Client: The target is competence protein ComFB from an Oscillospiraceae bacterium: MNTEKIENIYLTLIGQMEDAFCVPGVENLFAEGSECDCSYTQMLDAYGRLRDRLGVDDEDADVEQIINALRKIEKIISMKMFEYGMNFAGG

My starting binder is a nanobody, numbered sequentially rather than by an antibody scheme: DVQLVESGGGVVQPGGSLRLSCVASGYSYRIKTAGWYRQAPGKEREKVAHIYGDGSTYYADSAKGRFTISRDESKNTVYLQMNSLRPEDTAAYYCRAYANYPFLAYWGQGTLVTVSS

Modelled complex:
Amino acid sequence: MNTEKIENIYLTLIGQMEDAFCVPGVENLFAEGSECDCSYTQMLDAYGRLRDRLGVDDEDADVEQIINALRKIEKIISMKMFEYGMNFAGG
Amino acid sequence: DVQLVESGGGVVQPGGSLRLSCVASGYSYRIKTAGWYRQAPGKEREKVAHIYGDGSTYYADSAKGRFTISRDESKNTVYLQMNSLRPEDTAAYYCRAYANYPFLAYWGQGTLVTVSS
């Protein structure tokens, strides 16, 4: 398995690849107005309101840990689903 | 790299107006929600205004009725229109913006507003 190629597909999918290097045929799930984009914006708004209640000016370390942990979980599941999709599609 | 650049600060007489701009630079960085903060010498930084992803707004009591926050998505820019300025509005004004996935928050470098004298 070529981990670099799979990573490039993932980066394209999440809108983090420069246009010139996007993997052909892979959509950006975070394109403006998409369900993922809107859900992320809602999270940002909630985080902003929480920071206001907590009285902090900077990023809160615990909230950042929660967000980063969920991103890591998401990436692990996504990569595993891709692997199983490849394996079982051959059937 | 992502950078937020504020502009529009300056020296103005009491009762005057200024419009601050915050322009995001960076490939694929698109502002979704943002706010303006200010810090006067010797004071804590305070939130002045915020515009949320759904377009709703927040204003501190000190800003209500005088300041208006807005966003121009086509220019990746957030504005703070400040009217009826008072000497106590003198401060460094900072933009804090949140953008599309996976970005969280960035601060600008600040723009100085001095109300007369």

Where does it sit?

Consultant: On a mostly helical face, where target Y40, L44 and I67 offer nonpolar surface amid charged residues such as D37, D45, R51 and D57. All three CDRs and some framework take part. Every structure and binding effect here is a computational prediction, not a measurement.

Client: Does Y98R/L104Q in CDR3 make it bind better?

Consultant: No, predicted binding stays about the same. R98 still lies against target L44, trading tyrosine's contacts with target R51 for salt bridges to E59 and E64. Q104 gives up packing against target I67. Gains and losses may cancel, and neither substitution is kept.

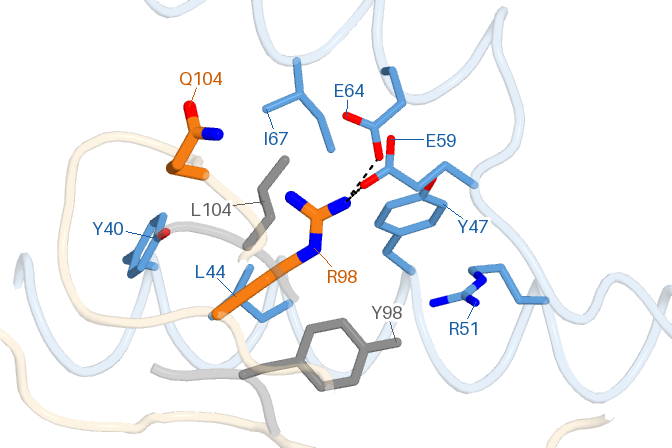
Y98R/L104Q near target L44, R51, E59, E64 and I67, with old side chains gray, new ones orange and target residues blue. These views use one predicted model apiece and draw its polar contacts as dashes; only those that persist from model to model count as bonds in the text.

Client: If the starting design acquires T33L in CDR1, which way does binding move?

Consultant: Probably nowhere, by the prediction. Threonine rests against target L44, while the larger leucine only grazes L44 and its neighbours. T33 stays.

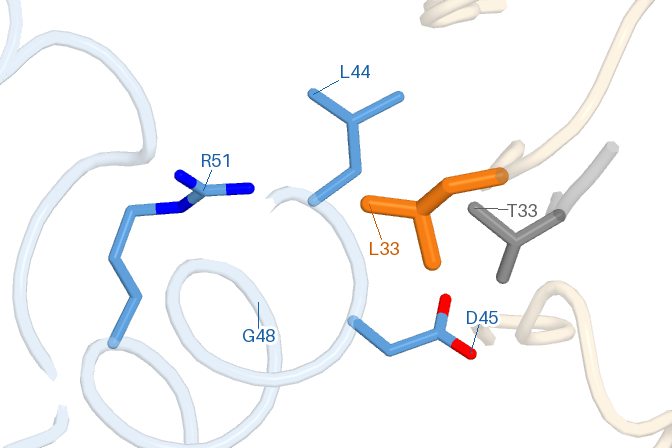
T33L with target L44, D45, G48 and R51.

Client: True or false: G53I in CDR2 would favor binding.

Consultant: False; it is predicted to disfavor binding. The glycine backbone hydrogen-bonds to target D45, and the mutant cannot be placed reliably. A branched side chain may crowd that close approach, so G53 remains.

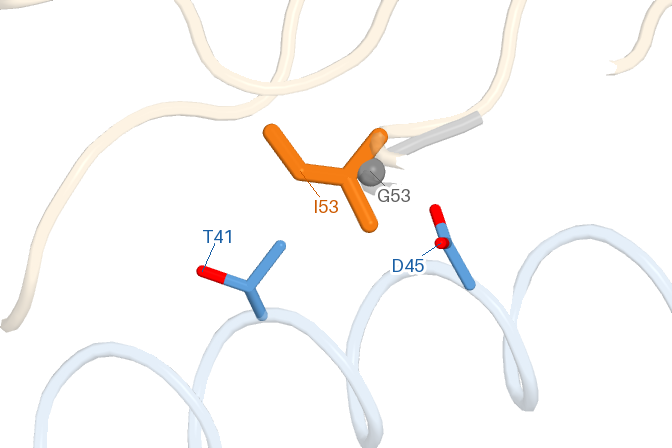
G53I with target T41 and D45.

Client: Say whether Y52W/P102L hurts or helps.

Consultant: It is predicted to hurt. In the starting design, Y52 in CDR2 lies against target D45 and R49, while P102 in CDR3 contacts target Q16 and makes backbone hydrogen bonds to Y40 and R71. The mutant has no dependable pose, and neither substitution can be singled out. Both are dropped.

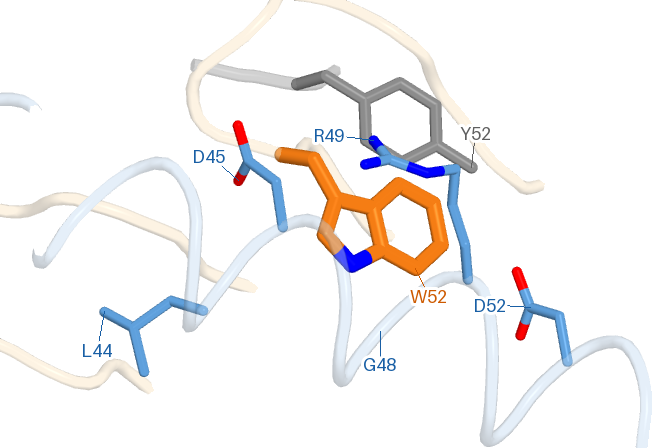
Y52W with target L44, D45, G48, R49 and D52.

Client: Would the Y98E mutant outcompete the starting design?

Consultant: Plausibly yes, as modelled. Glutamate keeps the contact with target L44 and replaces tyrosine's hydrogen bond to target R51 with a salt bridge. That charge pairing probably helps, as may a new bridge from framework R45 to target D57. This becomes the best design so far.

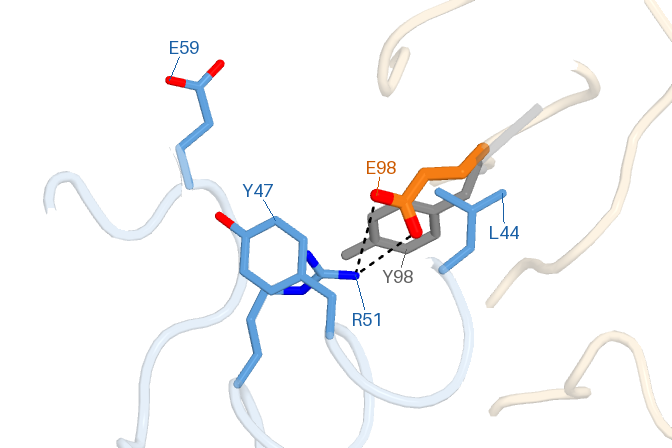
Y98E with target L44, Y47, R51 and E59.

Client: Is R96Y in CDR3 a favorable change on top of that?

Consultant: No, it is computed to be unfavorable. Although R96 sits near the like-charged target R51, it forms a salt bridge with target D58 and a hydrogen bond to the D57 backbone. Tyrosine loses both, which apparently outweighs any relief from repulsion. R96 stays.

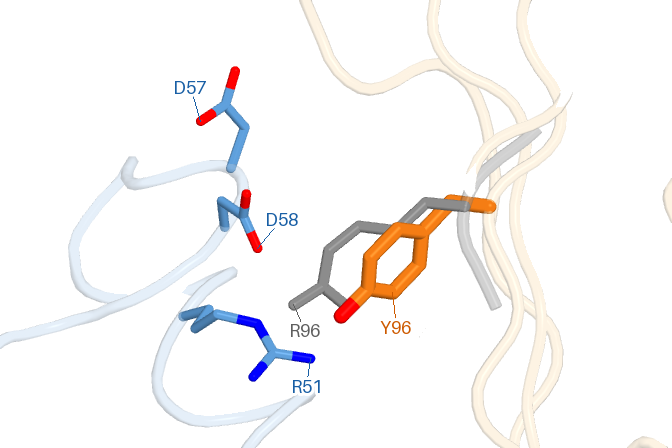
R96Y with target R51, D57 and D58.

Client: Does A99V/P102R in CDR3 improve binding?

Consultant: No, expected binding hardly changes. Alanine only brushes target Y40, whereas V99 makes a backbone hydrogen bond to it. R102 keeps proline's contact with target Q16 and adds hydrogen bonds to G15 and Y40. Losses elsewhere, including binder Y27's bond to target D19, may offset this. Neither is adopted.

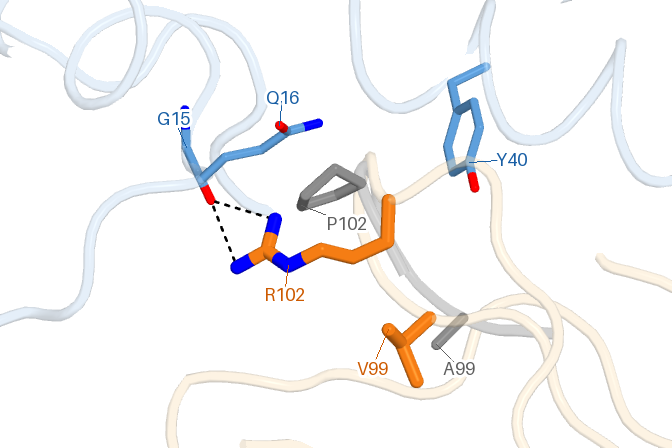
A99V/P102R with target G15, Q16 and Y40.

Client: Suppose the best design so far acquires K32R/R96E. Where does binding go?

Consultant: Sharply downward, the prediction says. K32 in CDR1 normally pairs with target E32 and D37, and R96 with target D58. The mutant's placement is too uncertain to read contacts. An acid facing the target's acidic loop is a plausible problem, but K32R may contribute. Both are discarded.

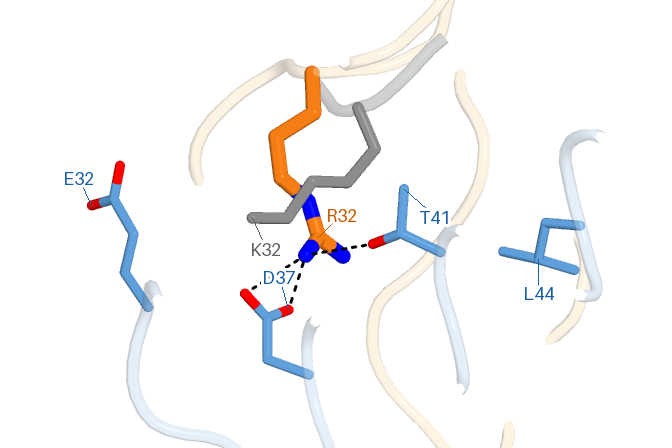
K32R with target E32, D37, T41 and L44.

Client: True or false: L104R would favor binding.

Consultant: True, as predicted, and it joins the best design so far. Leucine has no consistent target contact by now, and arginine merely skims target Q16 and Y40, so local contacts explain little. Elsewhere, binder Y37 and R45 gain bonds to target D57 and D58, respectively.

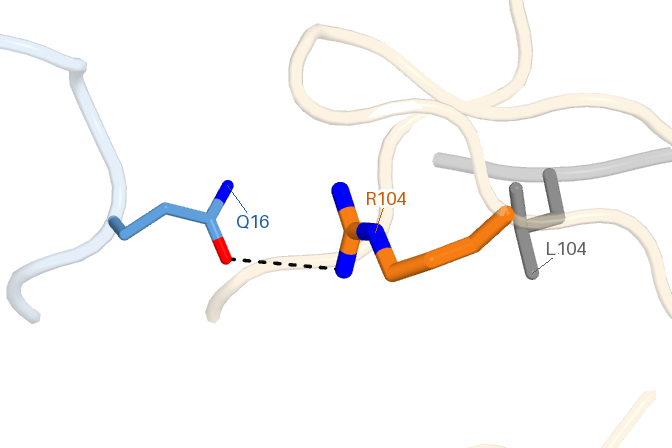
L104R with target Q16.

Client: Does D54S/F103Y hurt or help?

Consultant: It helps in the prediction, and both carry forward. In CDR2, serine keeps the backbone hydrogen bond to target D45 while removing a negative charge beside it. In CDR3, tyrosine lies against target L44, Y47 and I67 much as phenylalanine does. Less repulsion is a reasonable explanation, though the credit cannot be divided.

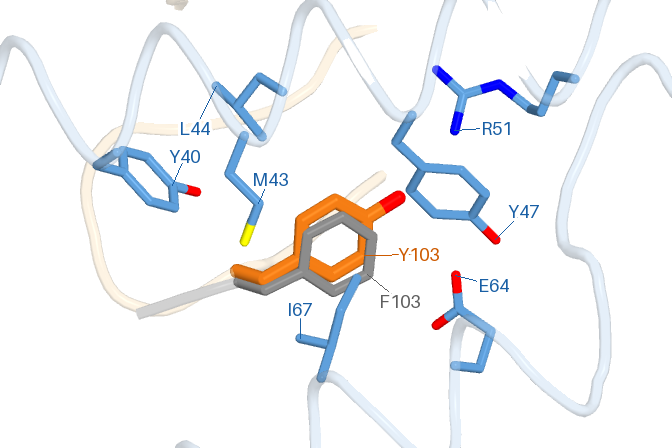
F103Y with target Y40, M43, L44, Y47, R51, E64 and I67.

Client: Would S54Y/E98M outcompete the best design so far?

Consultant: No, it is expected to lose by a wide margin. Y54 exchanges the bond to target D45 for contacts with C38 and T41. M98 still touches target L44 but cannot form the salt bridge to R51, and the bridges to target D57 and D58 also vanish. Lost charge pairing may be the cost, with either substitution implicated. Neither stays.

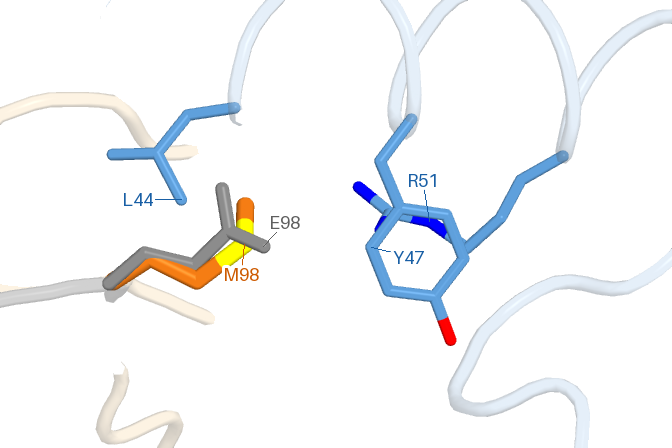
E98M with target L44, Y47 and R51.

Client: Is S54G/Y101M favorable?

Consultant: No, it is predicted to be strongly unfavorable. G54 loses the backbone bond to target D45. In CDR3, M101 occupies tyrosine's place among target I14, F30, Y40 and R71, but has no hydroxyl to bond with E74. Either loss could matter, so S54 and Y101 remain.

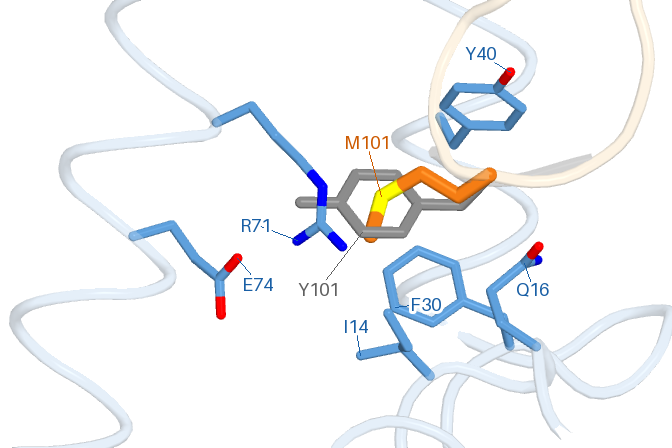
Y101M with target I14, Q16, F30, Y40, R71 and E74.

Client: Does Y103F/R104L improve binding?

Consultant: No, modelled binding is far worse. With these starting residues restored, F103 makes a backbone bond to target Y40 but loses the packing against L44, Y47 and I67. L104 only grazes target R71, and binder A99 and Y101 lose backbone bonds. CDR3 seems to sit differently, so the reversal is rejected.

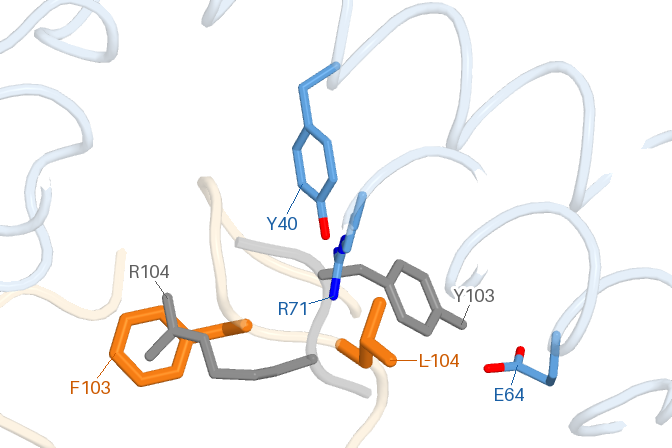
Y103F/R104L with target Y40, E64 and R71, the old binder laid onto the new pose.

Client: If we introduce S54H, which way does binding move?

Consultant: It is expected to stay flat. Histidine keeps the backbone bond to target D45 and adds a side-chain bond, but an extra hydrogen bond need not pay when water competes for it. Serine stays.

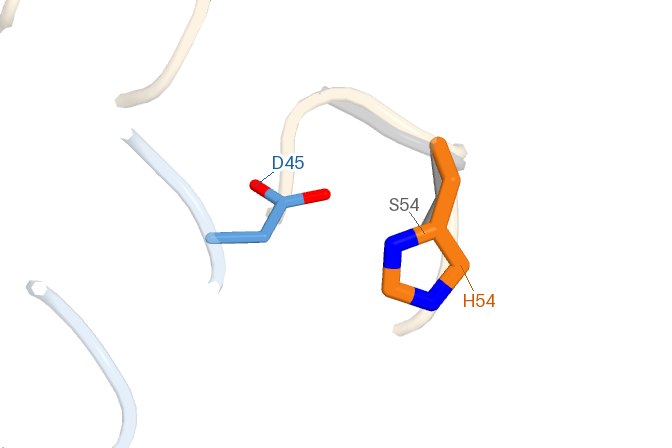
S54H with target D45.

Client: True or false: N100Q in CDR3 would favor binding.

Consultant: False; predicted binding is essentially unaffected. Asparagine only brushes target G15, Q16 and Y40. The longer glutamine reaches the G15 backbone with a hydrogen bond, without evident benefit, and is not kept.

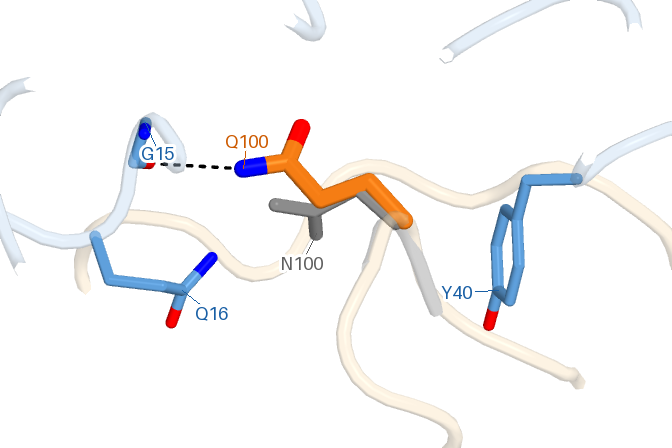
N100Q with target G15, Q16 and Y40.

Client: Say whether Y27W/Y52F hurts or helps.

Consultant: It is predicted to help, giving a new best design so far. In CDR1, Y27 touches target E18, while the broader tryptophan spreads across Q16, M17 and E18. F52 retains tyrosine's packing against target D45, G48 and R49. Wider coverage may explain the gain, but neither substitution is assessed alone.

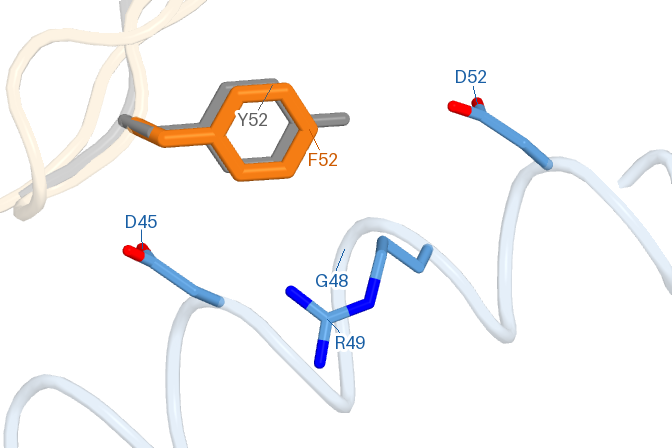
Y52F with target D45, G48, R49 and D52.

Client: Would P102V outcompete that design?

Consultant: No, it is predicted to fall far behind. Valine keeps proline's contact with target Q16 but not R71, and binder S28, A99 and Y101 lose hydrogen bonds to the target. Proline may help shape the loop, although the earlier mutant containing P102R holds level, so it is not always required. P102 stays.

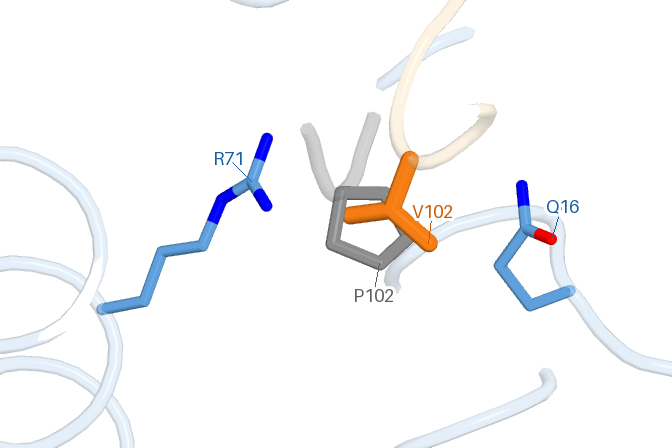
P102V with target Q16 and R71.

Client: Which design is best overall?

Consultant: The one carrying Y27W/Y52F/D54S/Y98E/F103Y/L104R. It has a confidently modelled interface and is predicted to bind far better than the start: DVQLVESGGGVVQPGGSLRLSCVASGWSYRIKTAGWYRQAPGKEREKVAHIFGSGSTYYADSAKGRFTISRDESKNTVYLQMNSLRPEDTAAYYCRAEANYPYRAYWGQGTLVTVSS

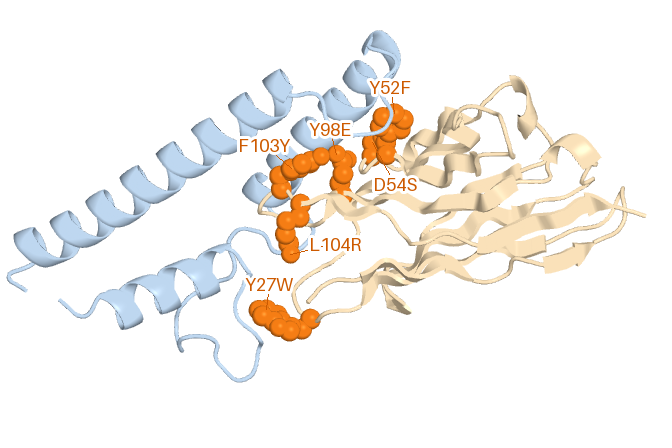
The final complex, with the target pale blue, the binder pale orange and side chains that differ from the start as orange spheres.

Client: So what does this target want from a binder?

Consultant: The predictions favor matched charges around an aromatic centre. Binder E98 pairs with target R51, while binder K32, R45 and R96 meet the target's acidic patches at E32/D37 and D57/D58. Binder Y101 nestles among target I14, F30 and Y40, and Y103 covers target L44, Y47 and I67, with P102 between them and arginine preferred at 104.

They also favor a broad ring at binder 27, phenylalanine at 52, glycine at 53 and an uncharged residue such as serine at 54 that preserves the bond to target D45. They argue against bulk at 53, losing the positive charge at 96 and valine at 102. Adding hydrogen bonds at 54 or 100 brings no predicted gain.